Substitutions in a minibinder against an ABM domain-containing protein

The target was an ABM domain-containing protein from Actinomycetota.

Target sequence: MSVMVILRFRGGADFGGRLQPAVDVLAAKPGFEGADVVQNLDEPDLWALVMRWKDVGSYRRALGGYESKVVVVPLLSEAVDEASAYDFPERVGENIPRAGG

Starting binder sequence: MSRRRRRARRRARRILRRVVRFMRHWLRTVARYAADDPEEVREARRDFRETLPIIRERLEAEVAAA

Predicted complex (target, then binder):
Amino acid sequence: MSVMVILRFRGGADFGGRLQPAVDVLAAKPGFEGADVVQNLDEPDLWALVMRWKDVGSYRRALGGYESKVVVVPLLSEAVDEASAYDFPERVGENIPRAGG
Amino acid sequence: MSRRRRRARRRARRILRRVVRFMRHWLRTVARYAADDPEEVREARRDFRETLPIIRERLEAEVAAA
Repeated sequence: MSVMVILRFRGGADFGGRLQPAVDVLAAKPGFEGADVVQNLDEPDLWALVMRWKDVGSYRRALGGYESKVVVVPLLSEAVDEASAYDFPERVGENIPRAGG
Repeated sequence: MSRRRRRARRRARRILRRVVRFMRHWLRTVARYAADDPEEVREARRDFRETLPIIRERLEAEVAAA
């Protein structure tokens, strides 16, 4: 079961292409499962990079190498300032306090 | 300093601030969801500490070349 990383960006018509070098670097890393660069249907200057990774650890390690620090991190840091890691709710719920307790 | 270089310096500072914010989110996720592996958290903190000087050095080179 994979985790999903969703980053949203404000950028013009050329923005999606700017992400390609970052996607190329990440696609070679262990645990990468896919990426889509997509555009909001109503707000053409709103973009999203939607990635899937085997787990949080593989995503963490993918950002640790020198090439990632130089190419990937600066580009991804252009994202809207928000948390970007997601999982299915039944897996996230492991840390939810019990309602009866 | 030229107008072009001054503009590049302002851009570089903005990028560094965004990198810090991005990596804080990333580090928080690791600490929360890999917490039963202390080595993963330690390595993530090291990567955070090592990333900023690398990015700063490259941005400073871009400013100097502007």

Binding was never measured, and every structure and outcome described here came from computational prediction.

The first design, V19T+I54Y, was strongly disfavored by the calculation relative to the starting binder, which served as the reference until a design improved on it. In the binder's first helix, Val19 had rested against target Val73 and Ser77, and in its second, Ile54 had met target Tyr66. The altered binder could not be placed reliably, so a hydroxyl beside nonpolar Val73 and a bulkier ring near Tyr66 were both only possible causes.

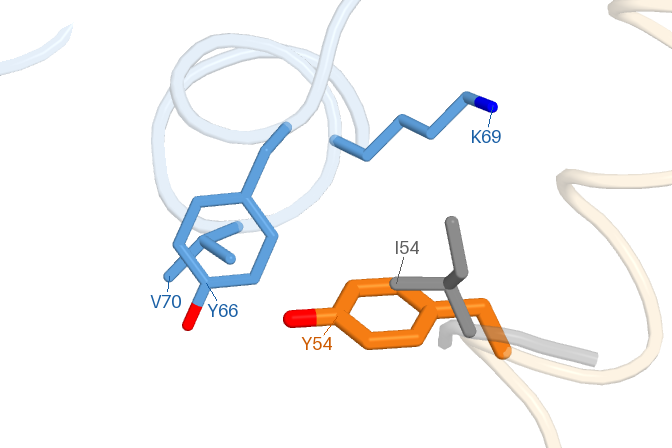
I54Y near target Tyr66, Lys69 and Val70, with the old side chain in gray, the new one in orange and target residues in blue. These views use one predicted model apiece and draw its polar contacts as dashes; the discussion ignores those that don't recur across predictions.

Predicted affinity was lower for V30A+T51M+I55P. Binder positions 30 and 51 still touched target Arg60 and Lys69, respectively, but Pro55 lost the hold that isoleucine had on target Val73 and Pro74. Proline also lacks the backbone NH that helps hold a helix together, making it a plausible culprit, although it was not tested alone.

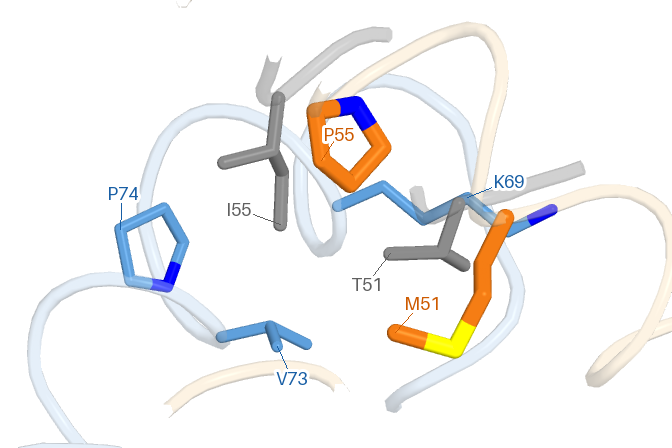
T51M and I55P with target Lys69, Val73 and Pro74.

The calculation disfavored A44L+R58E, both in the second helix. Binder position 44 stayed against target Arg60, and Glu58 kept the contact with target Val70 while adding a hydrogen bond to Tyr66. Elsewhere, binder Tyr33 reached target Ile96, but binder Met23, Thr29 and Asp47 parted from target Val73, Ala85 and Gly64, respectively. Those losses may have outweighed the gains.

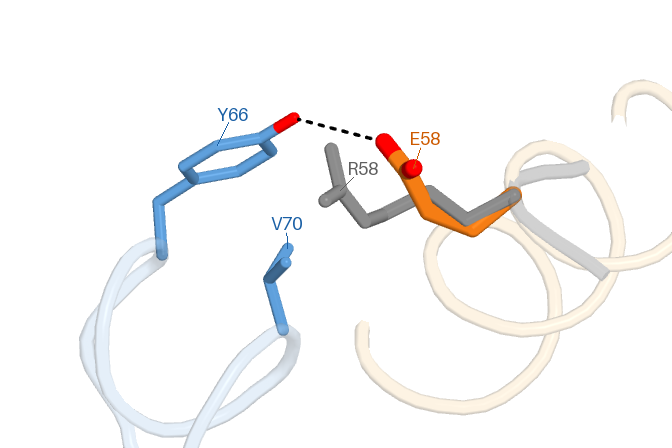
R58E beside target Tyr66 and Val70.

With H25Y+E40V, predicted affinity was much lower. Binder Tyr25 reproduced the histidine's hydrogen bond to target Asp81 and its packing against Glu82 and Ala83. Binder Glu40, however, had formed salt bridges with target Arg60 and Arg61, whereas valine made no lasting contact. Removing an acid from this basic patch seemed the likelier cause, though the pair could not be separated.

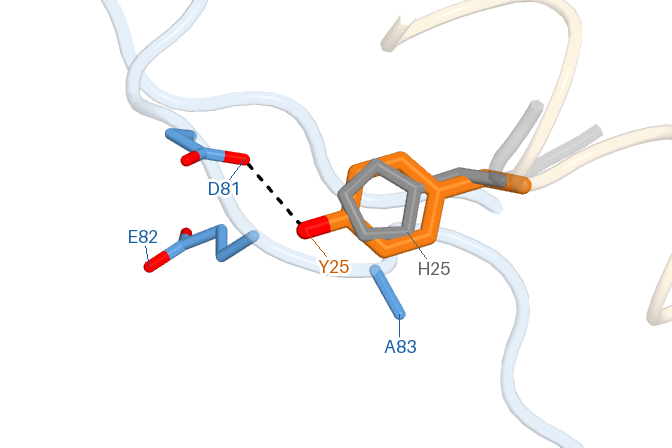
H25Y with target Asp81, Glu82 and Ala83.

F22I+Y33Q, in the first helix, was disfavored. The ring of binder Phe22 had lain among target Leu7, Leu63, Leu76 and Ser77, and isoleucine reached only the serine. Binder Gln33 settled against target Val56, which tyrosine had merely grazed. The lost leucine contacts suggested that a hydrophobic side chain at position 22 also needed enough reach.

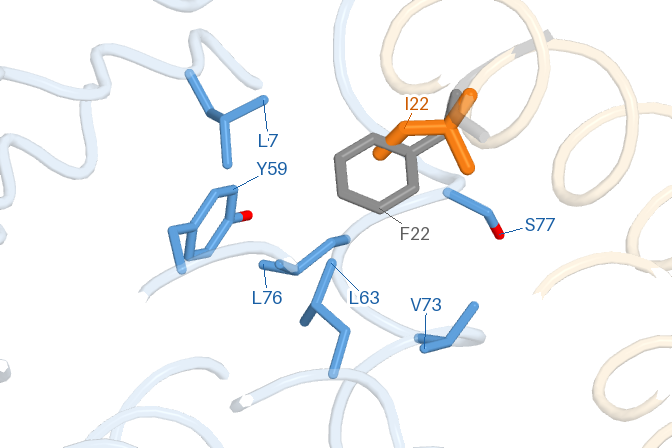
F22I among target Leu7, Tyr59, Leu63, Val73, Leu76 and Ser77.

R18S+V19L+D47G gave a much lower predicted affinity. In the reference, binder Arg18 had lain against target Ser77 and Glu78, Val19 against target Val73 and Ser77, and Asp47 had paired with target Arg60 and Lys69. No dependable arrangement emerged for the new complex. Glycine could have loosened the second helix, or leucine crowded the interface, but there were no contacts to decide between such explanations.

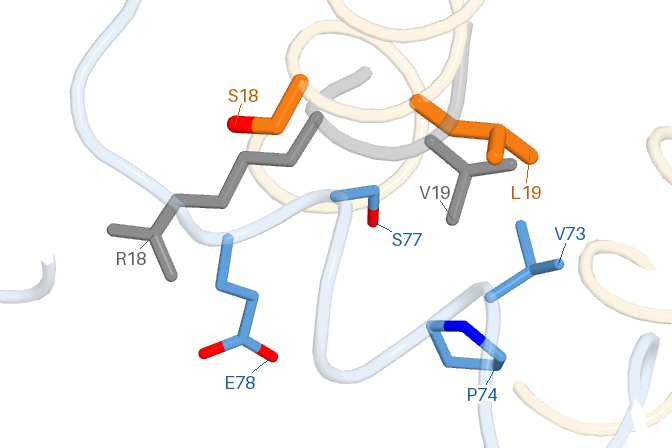
V19L and R18S near target Val73, Pro74, Ser77 and Glu78.

D47Q was favored by the calculation and became the reference. This second-helix position gave up its salt bridges to target Arg60 and Lys69, and instead formed hydrogen bonds to the Arg60 side chain and the backbone of Arg60 and Leu63. Glutamine is longer than aspartate and can donate hydrogen bonds as well as accept them, which probably suited the exposed backbone. Binder Val30 also gained contact with target Val56, and binder Ile55 with target Lys69.

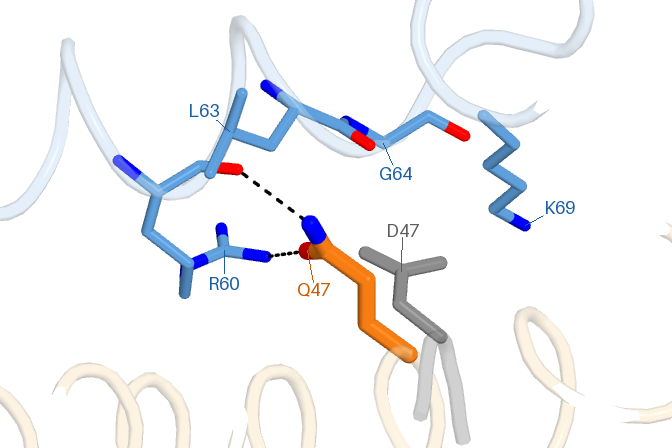
D47Q with target Arg60, Leu63, Gly64 and Lys69.

At the same position, Q47Y was strongly disfavored. Tyrosine kept a hydrogen bond to the backbone of target Leu63 and lay against Leu63, Gly64 and Lys69, but lost all of glutamine's interactions with Arg60. A rigid ring ending in a hydroxyl apparently could not replace the flexible amide.

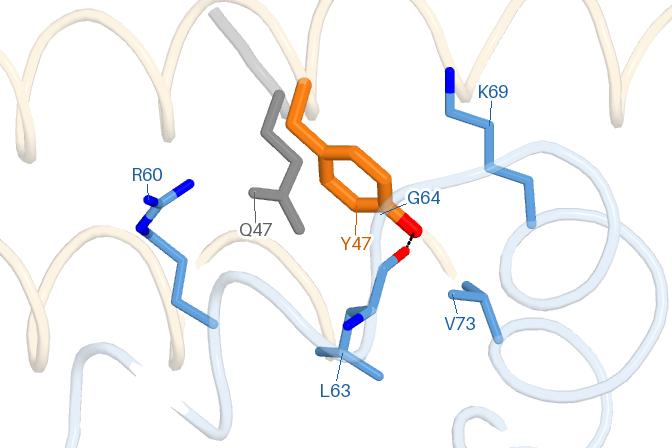
Q47Y near target Arg60, Leu63, Gly64, Lys69 and Val73.

Predicted affinity fell sharply with F22D. Binder Phe22 had contacted target Leu7, Leu63, Val73, Leu76 and Ser77, whereas aspartate only brushed Ser77. Nearby binder Val19 and Met23 lost contacts too. A short, charged group is a poor partner for leucines, and together with the earlier isoleucine design this pointed to a need for a large nonpolar side chain.

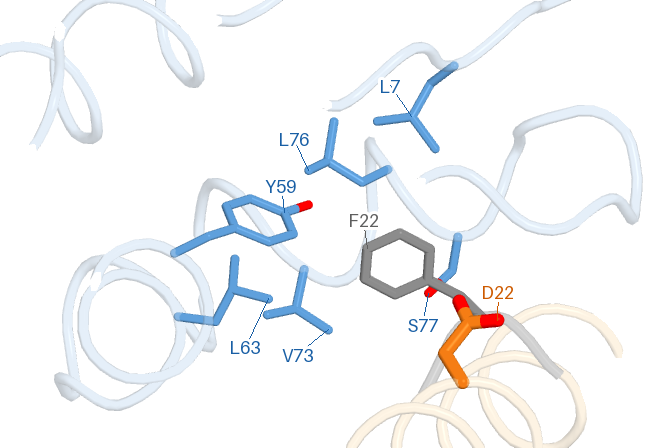
F22D among target Leu7, Tyr59, Leu63, Val73, Leu76 and Ser77.

W26Y lowered predicted affinity. In the first helix, binder Trp26 had spanned target Tyr59, Arg60 and Leu63, and the smaller tyrosine no longer reached Tyr59. Binder Gln47 also lost its packing against target Arg60 and its hydrogen bond to that side chain. The broad indole may therefore have both covered the surface and helped position the arginine.

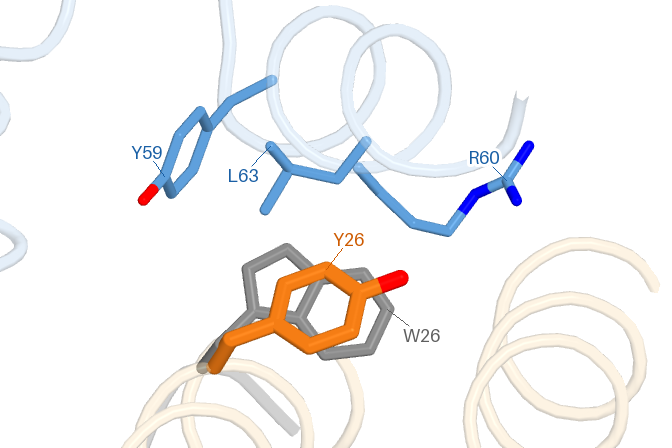
W26Y beside target Tyr59, Arg60 and Leu63.

The calculation strongly disfavored I55Y. Binder Ile55 had fitted against target Lys69, Val73 and Pro74, while tyrosine retained only Pro74. As with the earlier proline design, the result was consistent with a site shaped for a branched aliphatic side chain. Extra size brought no extra contact here.

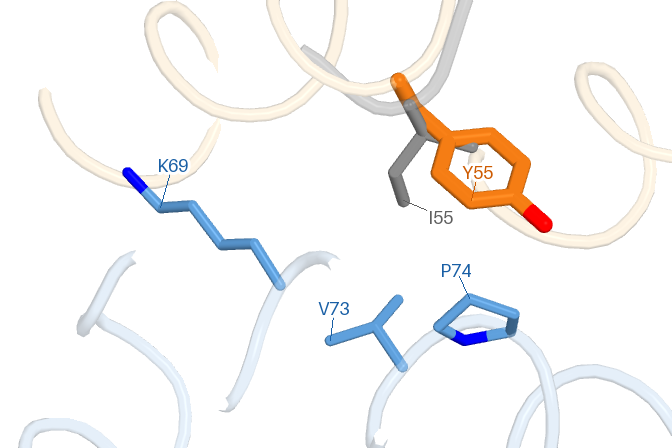
I55Y with target Lys69, Val73 and Pro74.

R18N raised predicted affinity and joined D47Q in the reference. Binder Arg18, in the first helix, had touched target Ser77 and Glu78, and asparagine touched only Ser77. The contacts did not explain the improvement, though a shorter side chain might lose less freedom of motion on binding.

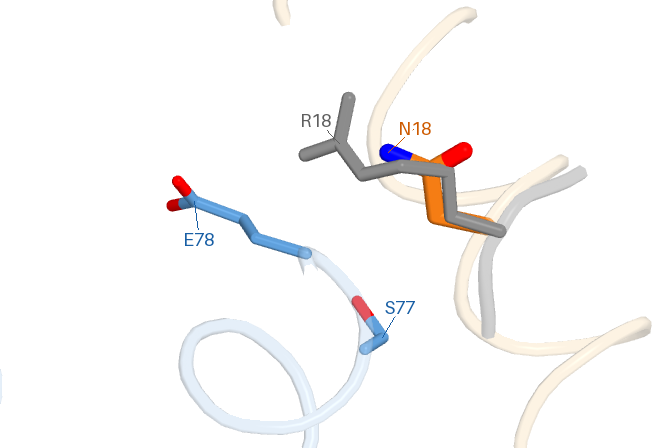
R18N beside target Ser77 and Glu78.

Q47R+E50D+I54W was heavily disfavored, and the binder's position became too uncertain to assign contacts. Previously, binder Gln47 had hydrogen-bonded to target Arg60 and Leu63, Glu50 had just skimmed target Lys69, and Ile54 had leaned on target Tyr66 and Lys69. Arginine at 47 could have been repelled by the target's Arg60 and Lys69, but the other substitutions, particularly the bulky tryptophan, may have contributed.

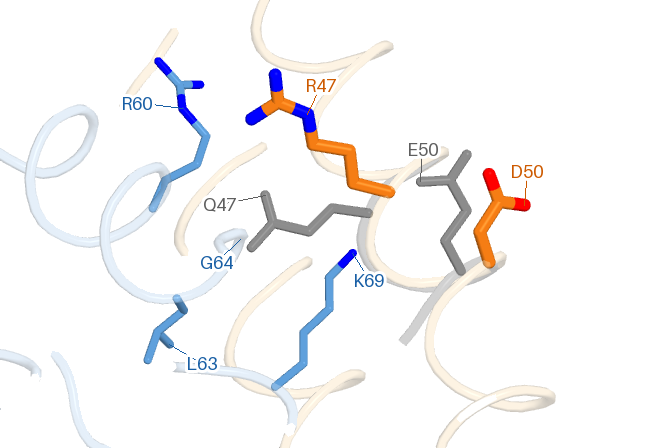
Q47R and E50D near target Arg60, Leu63, Gly64 and Lys69.

The calculation favored H25R+R58H, and both substitutions were carried forward. Binder His25 had hydrogen-bonded to target Asp81 and the backbone of Glu82. Arginine lay against both and formed a salt bridge with Asp81, while binder His58 preserved the contact with target Val70. Better charge pairing along this acidic loop was a reasonable explanation, even as binder Thr29 lost its contacts, but neither substitution was tested separately.

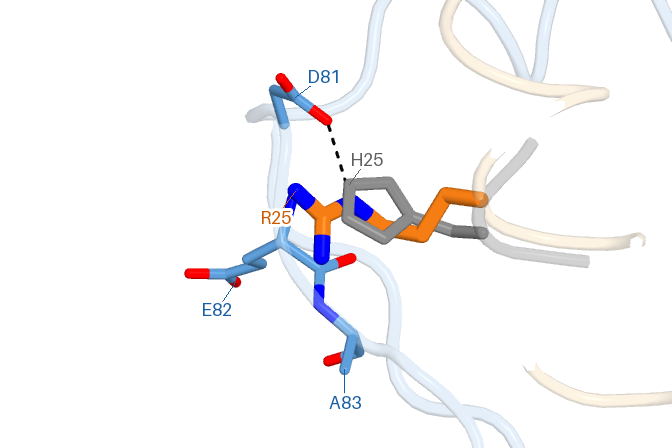
H25R with target Asp81, Glu82 and Ala83.

Predicted affinity was higher with I15T+L16M+A34N, which became the reference. All three lay in the binder's first helix. Thr15 met target Pro74 as isoleucine had, position 16 made no consistent contact before or after, and Asn34 gained only a glancing touch on target Val56. These small differences left the gain unexplained.

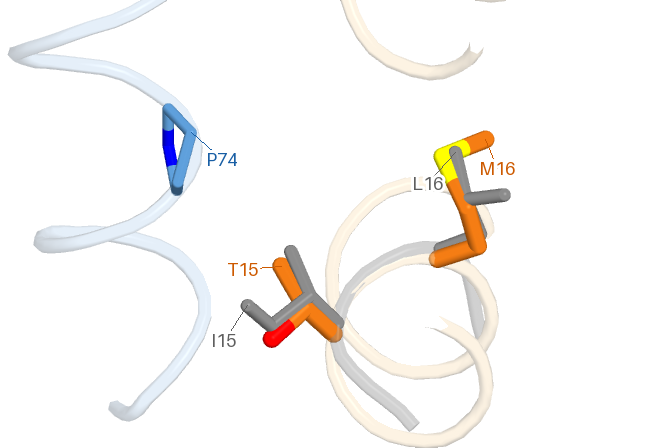
I15T and L16M shown with target Pro74.

I54T left predicted affinity essentially unchanged and was not retained. Threonine rested against target Tyr66 and Lys69 just as isoleucine had, and binder Arg25 picked up a contact with target Ala83. Position 54 thus appeared to tolerate a smaller, more polar branched side chain.

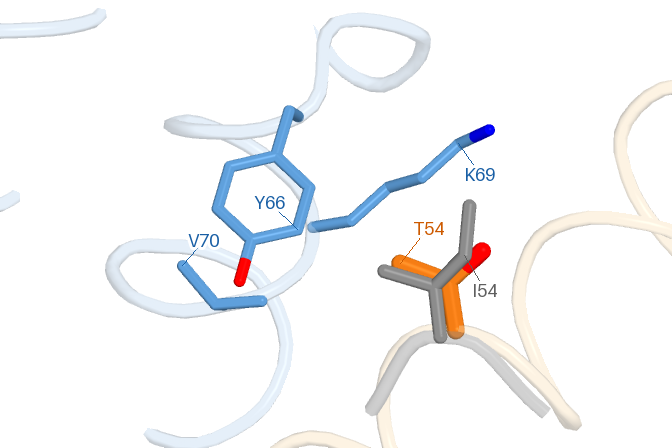
I54T near target Tyr66, Lys69 and Val70.

The best design overall carried I15T+L16M+R18N+H25R+A34N+D47Q+R58H. Its predicted affinity was much higher than that of the starting binder, and its interface was modelled with confidence.

Final binder sequence: MSRRRRRARRRARRTMRNVVRFMRRWLRTVARYNADDPEEVREARRQFRETLPIIREHLEAEVAAA

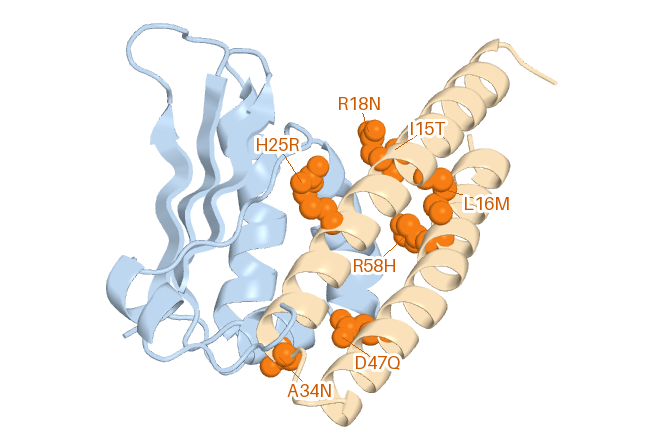
The whole final complex, with the target in pale blue, the binder in pale orange and side chains that differ from the start as orange spheres.

Taken together, the predictions favored a binder with a well-fitted nonpolar center: Phe22 against target Leu7 and Leu76, Trp26 across target Tyr59, Arg60 and Leu63, and Ile55 against target Lys69, Val73 and Pro74. Around it, they favored glutamine at binder position 47, hydrogen-bonding to target Arg60 and its backbone, and asparagine over arginine at 18. With less certainty, because the evidence came from combined substitutions, they favored valine at 19, an acid at 40 facing target Arg60, and arginine at 25 facing target Asp81.

The choices to avoid, by the same predictions, were smaller or charged side chains at binder position 22, a smaller ring at 26, and tyrosine at 47 or 55. Proline at 55, glycine or arginine at 47, and large aromatics at 54 appeared only in disfavored combinations, so they warranted caution although their individual effects remained unknown.